The target is a plasmid stabilisation system protein from Shewanella, or possibly one domain of it. The binder is a 124-residue nanobody, numbered sequentially rather than by an antibody scheme.

Target sequence: MNNALEILYTEAFKADVKIAINWKSKVIGLAEARDLIKGLLRDIDNQIRLFPESGSQIDFVPIGVHYSALLKGDYRAVYKIEQDSSGKMTIYLLMFCHQRMDYQTLMRQRHMMKIMNK

Starting binder: QVQLVESGGGLVQAGGSLRLSCAASERIGGRDVVGWFRQAPGKEREFVAAIRLYSGNRDYADSVKGRFTISRDNNKNTISLQMNSLKPEDTAVYYCAATRTAPPGGAANYHDHWGQGTQVTVSS

The site centers on the target's L50, at the end of a helix, and the loop after it, including F51, E53 and S54. The binder meets it with both framework and CDR residues. All structures and changes in binding described here are computed, not measured.

## Trial 1: A107V

A107V enlarges a CDR3 alanine that has no consistent contact with the target. Predicted recognition of the target equals that of the starting design. The valine only grazes the target's G87, probably too lightly to matter, and is not kept.

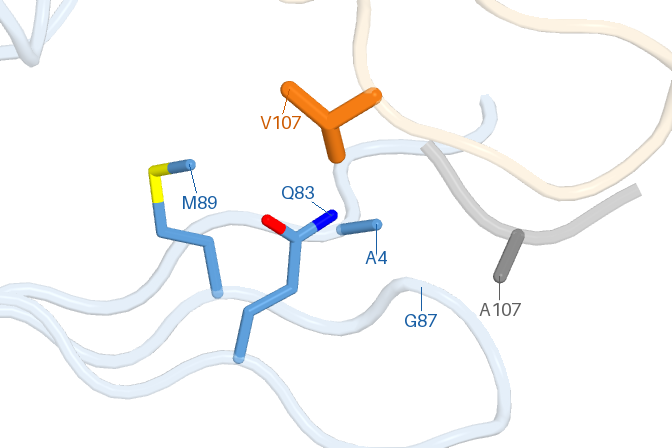
A107V near the target's Q83, G87 and M89, with the old side chain gray, the new one orange and target residues blue. Each close-up shows one of several predicted models, with close polar atoms joined by dashes; some don't hold up in repeat predictions, and the text doesn't count them.

## Trial 2: D59N

D59N neutralizes a CDR2 aspartate that rests against the target's L50. The variant's predicted engagement with the target intensifies, making it the best design so far. Asparagine keeps the same contact. The likely gain is that a neutral amide costs less than a carboxylate to shield from water beside a leucine.

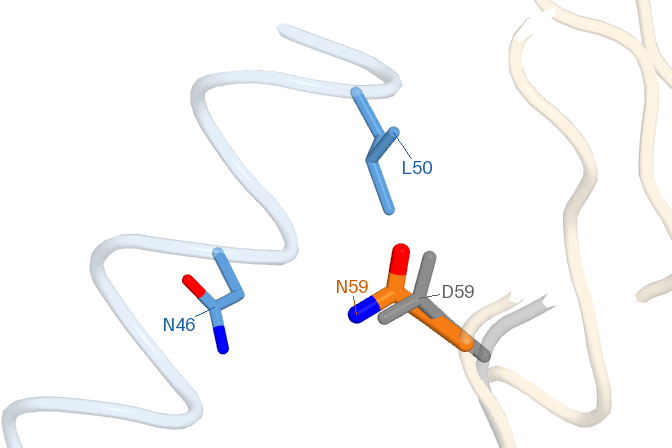
D59N with the target's N46 and L50.

## Trial 3: N109Q

N109Q lengthens a CDR3 amide that leans on the target's Q83. Predicted affinity is essentially unchanged. Glutamine still meets Q83, and the binder's A50 gains contact with L50. Similar chemistry appears to do a similar job, and N109 stays.

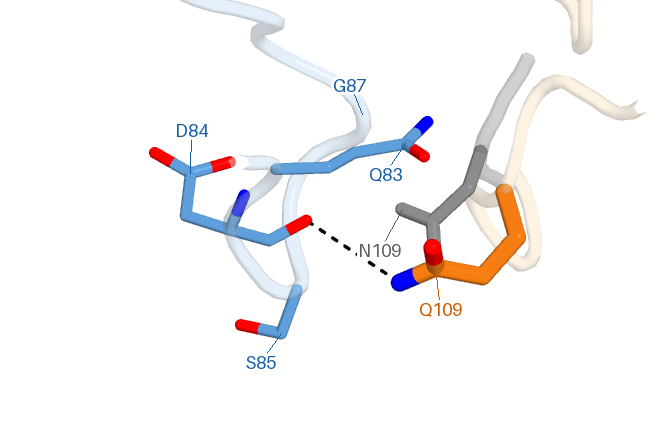
N109Q with the target's Q83, D84, S85 and G87.

## Trial 4: A97V

A97V adds two methyl groups at the base of CDR3, where alanine touches the target's F51. Built from the best design so far, the variant is predicted to be neither stronger nor weaker. Valine keeps the contact, while the binder's F47 reaches F51 and its A50 reaches L50. There seems to be room for valine but no reward, so A97 stays.

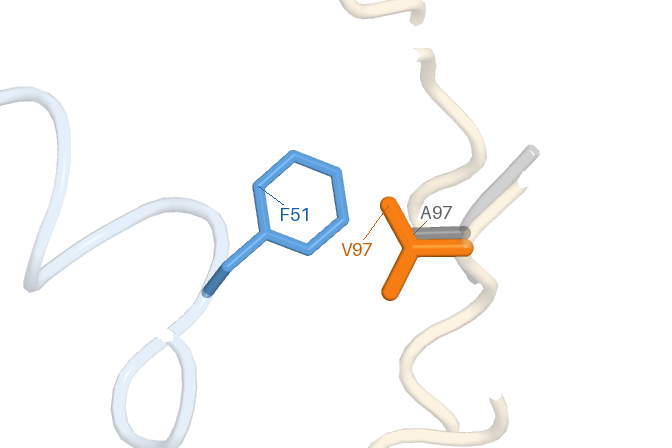
A97V beside the target's F51.

## Trial 5: T99I/D112R

T99I/D112R changes two polar CDR3 residues. T99 hydrogen-bonds to the backbone of the target's L50. D112 lies against F51 and E53 and hydrogen-bonds with E53 and the S54 backbone, despite sharing the charge of E53. Once these edits are introduced, the modelled interaction weakens, and both are dropped.

The binder adopts a different pose, with I99 against E53 and R112 touching Q57 and bonding to the backbone of E53 and G55. Reversing the charge yields no salt bridge. Losing the original hydrogen bonds may be the cost, though neither edit is isolated.

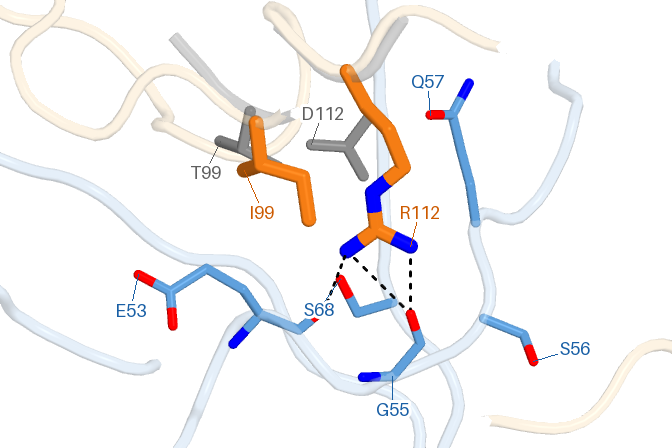
T99I/D112R with the target's E53, G55, S56 and Q57.

## Trial 6: V33L/Y110S

V33L/Y110S enlarges a CDR1 valine that contacts the target's L50 and F51, and shrinks a CDR3 tyrosine that lies against L5 and M89 and bonds to the N3 backbone. Predicted recognition is far poorer than in the best design so far, and the pair is discarded. No reliable binding geometry emerges. Leucine may crowd L50 and F51, serine may give up useful surface, or both.

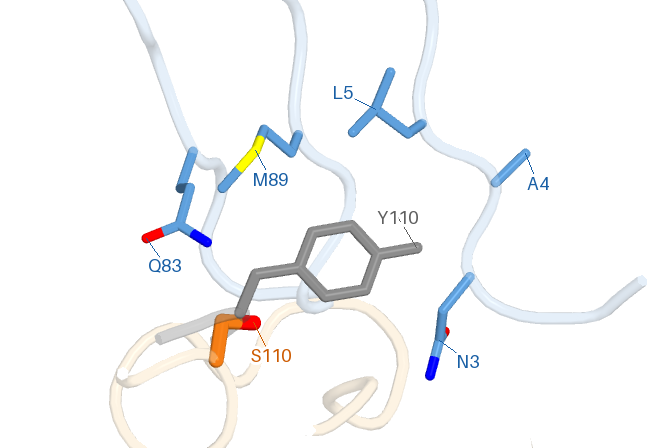
Y110S with the target's N3, L5, Q83 and M89.

## Trial 7: V33I/G35L

V33I/G35L adds bulk at two CDR1 positions: V33, against the target's L50 and F51, and G35, which just brushes F51. Predicted engagement fades sharply, and neither edit is kept. The variant cannot be placed on the target with confidence. A plausible reading is that the added side chains take space that F51 needs.

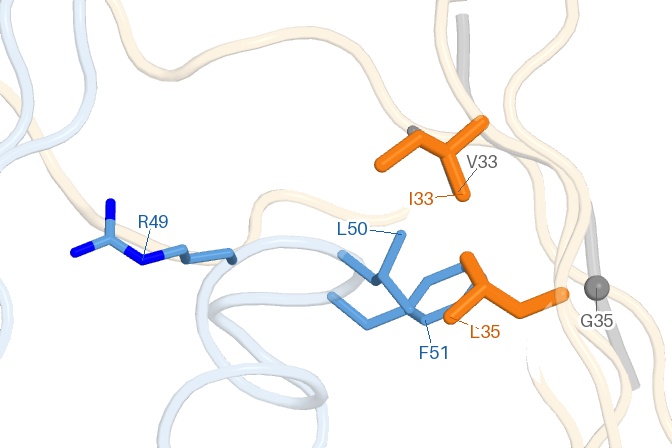
V33I/G35L with the target's R49, L50 and F51.

## Trial 8: R31Y/D112E

R31Y/D112E replaces a CDR1 arginine that skims the target's N2 and lengthens the aspartate bonded to E53 and S54. Predicted affinity is reduced, so both edits are set aside.

Y31 finds no lasting contact. E112 still touches F51 and E53 and bonds to the E53 backbone, but the other hydrogen bonds at this position disappear. The binder's T99 also trades its bond to L50 for contact with F51. Aspartate's shorter reach may suit this loop, although R31Y could contribute to the loss.

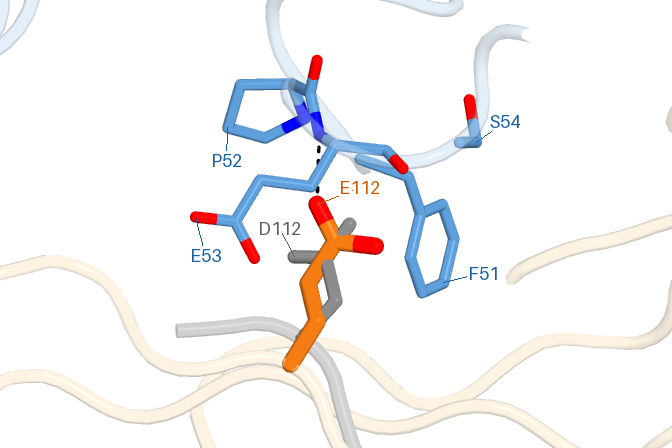
D112E with the target's F51, P52, E53 and S54.

## Trial 9: A97L

A97L puts leucine in place of the alanine touching the target's F51. Against the best design so far, this variant is predicted to be much the weaker binder, and it is dropped. It has no dependable pose. Since valine is tolerated here, leucine probably exceeds the space beside the F51 ring.

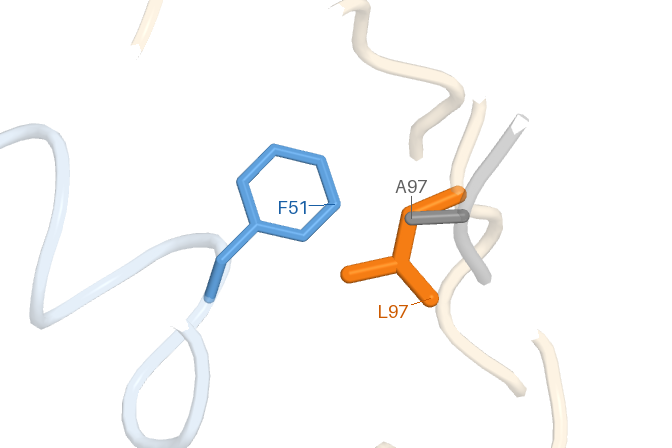
A97L beside the target's F51.

## Trial 10: T99R/A107Q

T99R/A107Q replaces the CDR3 threonine bonded to the target's L50 backbone and an alanine that now brushes S85, S86 and G87. With these edits the modelled interaction strengthens, and the variant becomes the best design so far.

R99 lies along F51 and P52, while Q107 has no consistent partner. Elsewhere, the binder's F47 gains Q47 and its T101 gains N3, its A50 shifts from F51 to L50, and its Y110 leaves M89. Arginine's long, flexible chain plausibly helps by covering the two rings, but the gain belongs to the pair.

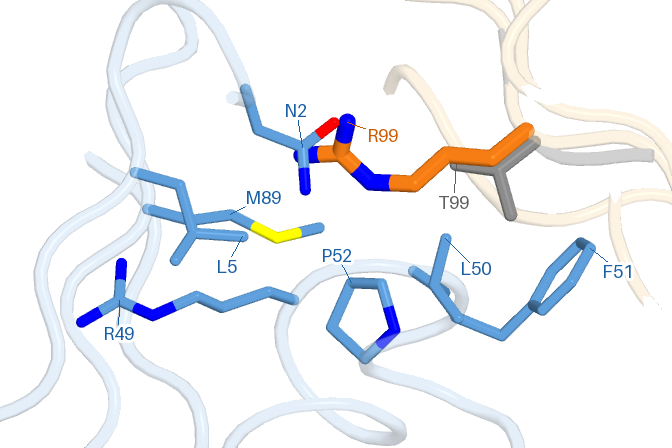
T99R with the target's R49, L50, F51 and P52.

## Trial 11: Y110L

Y110L replaces the CDR3 tyrosine, whose backbone now hydrogen-bonds to the target's Q83. Predicted recognition matches that of the best design so far, and Y110 stays. Leucine makes only glancing contact with E53, Q83, G87 and M89. In this design, neither the ring nor that bond seems essential.

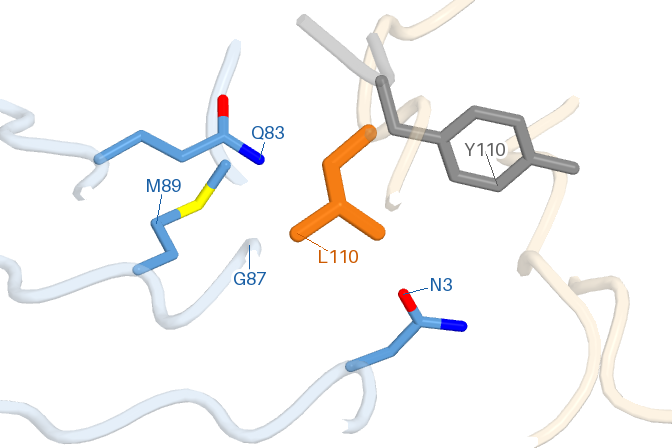
Y110L with the target's N3, Q83, G87 and M89.

## Trial 12: G35M/R99Y

G35M/R99Y changes the glycine grazing the target's F51 and the arginine lying across F51 and P52. Predicted engagement falls steeply, and neither edit is carried forward. No credible pose is found. As in trial 7, filling position 35 may obstruct F51, but a rigid ring at 99 could also be responsible.

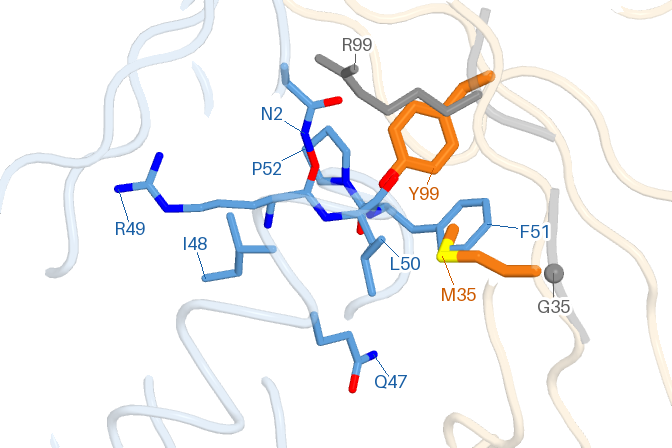
G35M/R99Y with the target's L50, F51 and P52.

## Trial 13: V34M

V34M alters a CDR1 valine in only slight contact with the target's F51. Predicted affinity stays about the same, and V34 remains. Methionine touches F51 just as lightly, and the binder's H111 loses a hydrogen bond to E53. Unlike its neighbors, this side chain probably points into the nanobody's core.

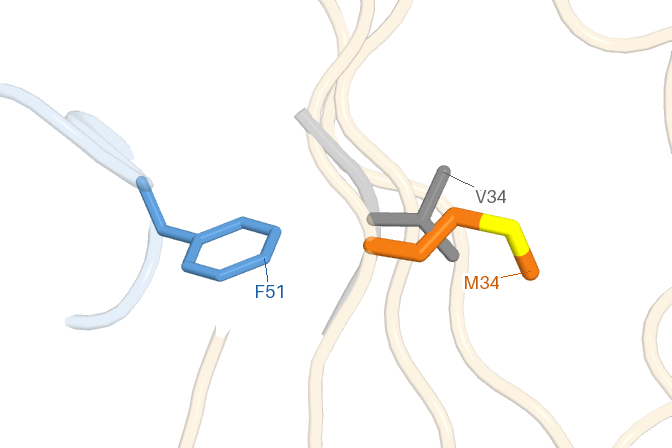
V34M near the target's F51.

## Trial 14: A97Y/R99W

A97Y/R99W places aromatic rings at two CDR3 positions that touch the target's F51, with R99 also covering P52. The variant is predicted to bind far more weakly than the best design so far, and it is discarded. Its placement on the target is unresolved. Given the A97L result, crowding by tyrosine could suffice, leaving the effect of tryptophan unknown.

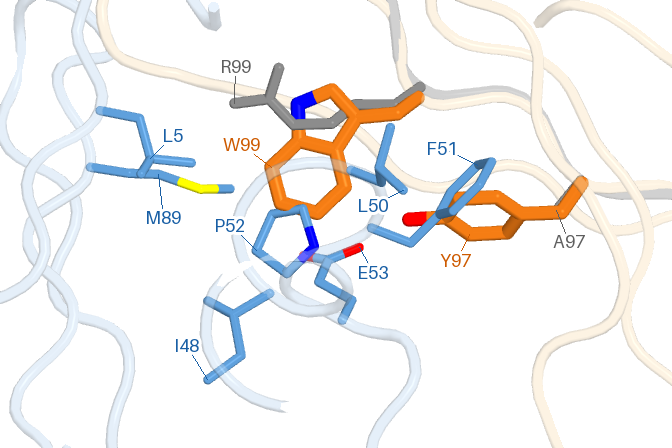
A97Y/R99W with the target's L50, F51, P52 and E53.

## Trial 15: A102D/Y110F

A102D/Y110F charges a CDR3 alanine that skims the target's N3 and removes the hydroxyl from the tyrosine whose backbone bonds to Q83. The modelled interaction persists largely unaltered, and neither edit is kept. D102 has no stable contact, and F110 rests on G87. Both positions appear peripheral enough to absorb these changes.

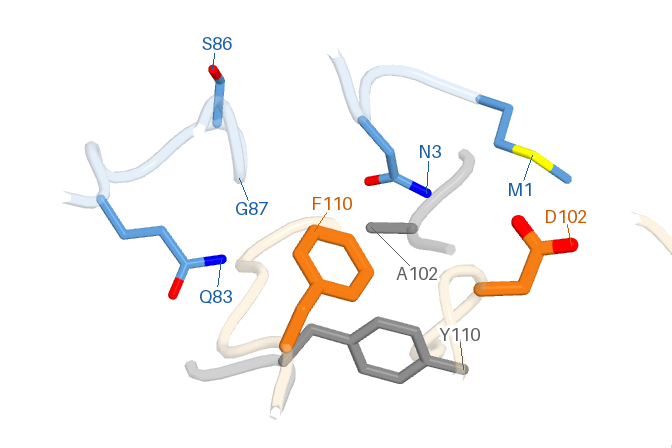
A102D/Y110F with the target's N3, Q83 and G87.

## Trial 16: N59F/N109D

N59F/N109D changes the CDR2 asparagine against the target's L50 and a CDR3 asparagine that now only brushes Q83. Predicted recognition improves over the best design so far, and both edits are kept.

F59 sits against L50, D109 has no regular contact, and the binder's R99 gains a hydrogen bond to the L50 backbone. A nonpolar ring should suit leucine, extending the move away from charge in trial 2, though N59F is not tested alone.

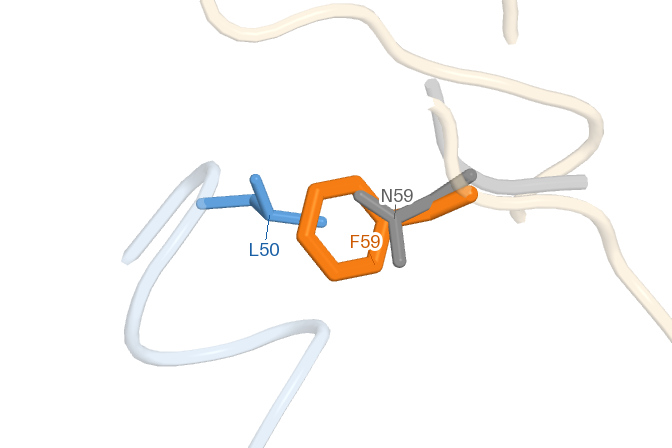
N59F beside the target's L50.

## The resulting design

The best design overall comes from trial 16 and carries D59F/T99R/A107Q/N109D relative to the start. It is predicted to bind far better than the starting design, with moderate confidence in the modelled interface.

Final binder: QVQLVESGGGLVQAGGSLRLSCAASERIGGRDVVGWFRQAPGKEREFVAAIRLYSGNRFYADSVKGRFTISRDNNKNTISLQMNSLKPEDTAVYYCAARRTAPPGGQADYHDHWGQGTQVTVSS

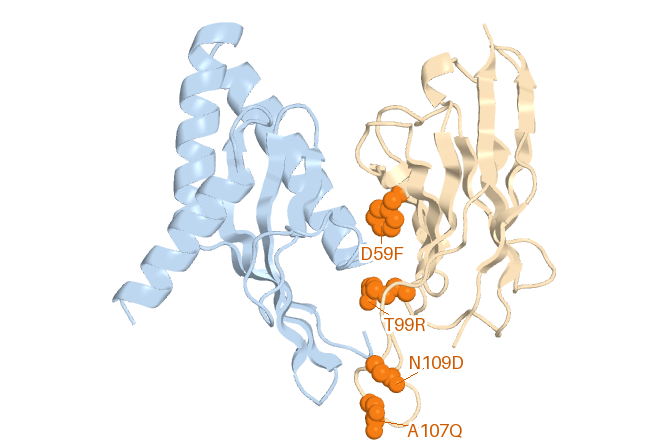
The final complex, with the target pale blue, the binder pale orange and side chains that differ from the start shown as orange spheres.

## What the target wants

The predictions favor a close fit around the target's L50 and F51. The binder's V33, F47, A50, R52 and F59 surround L50. Position 59 does better uncharged, and the best design has phenylalanine there. F51 meets the binder's V33, F37 and A97 and seems to leave little room: alanine or valine suits 97, while leucine does not. Keeping V33 and G35 is prudent, although their replacements were only tried in pairs.

Along the target's backbone, the models favor well-placed hydrogen bonds. The binder's R99 bonds to R49 and L50 while covering F51 and P52, and its D112 holds E53 and S54 despite the nearby like charge. Its H111 also bonds to E53. In the framework, R45 bonds to the S54 backbone, W114 lies against S54 and E44 forms a salt bridge with the target's R76, though none of these was varied.

Positions 34, 102, 107, 109 and 110 accept some substitutions with little predicted effect. The predictions argue mainly against crowding F51 and, less cleanly because the edits were paired, against replacing D112 or putting aromatic rings at 99.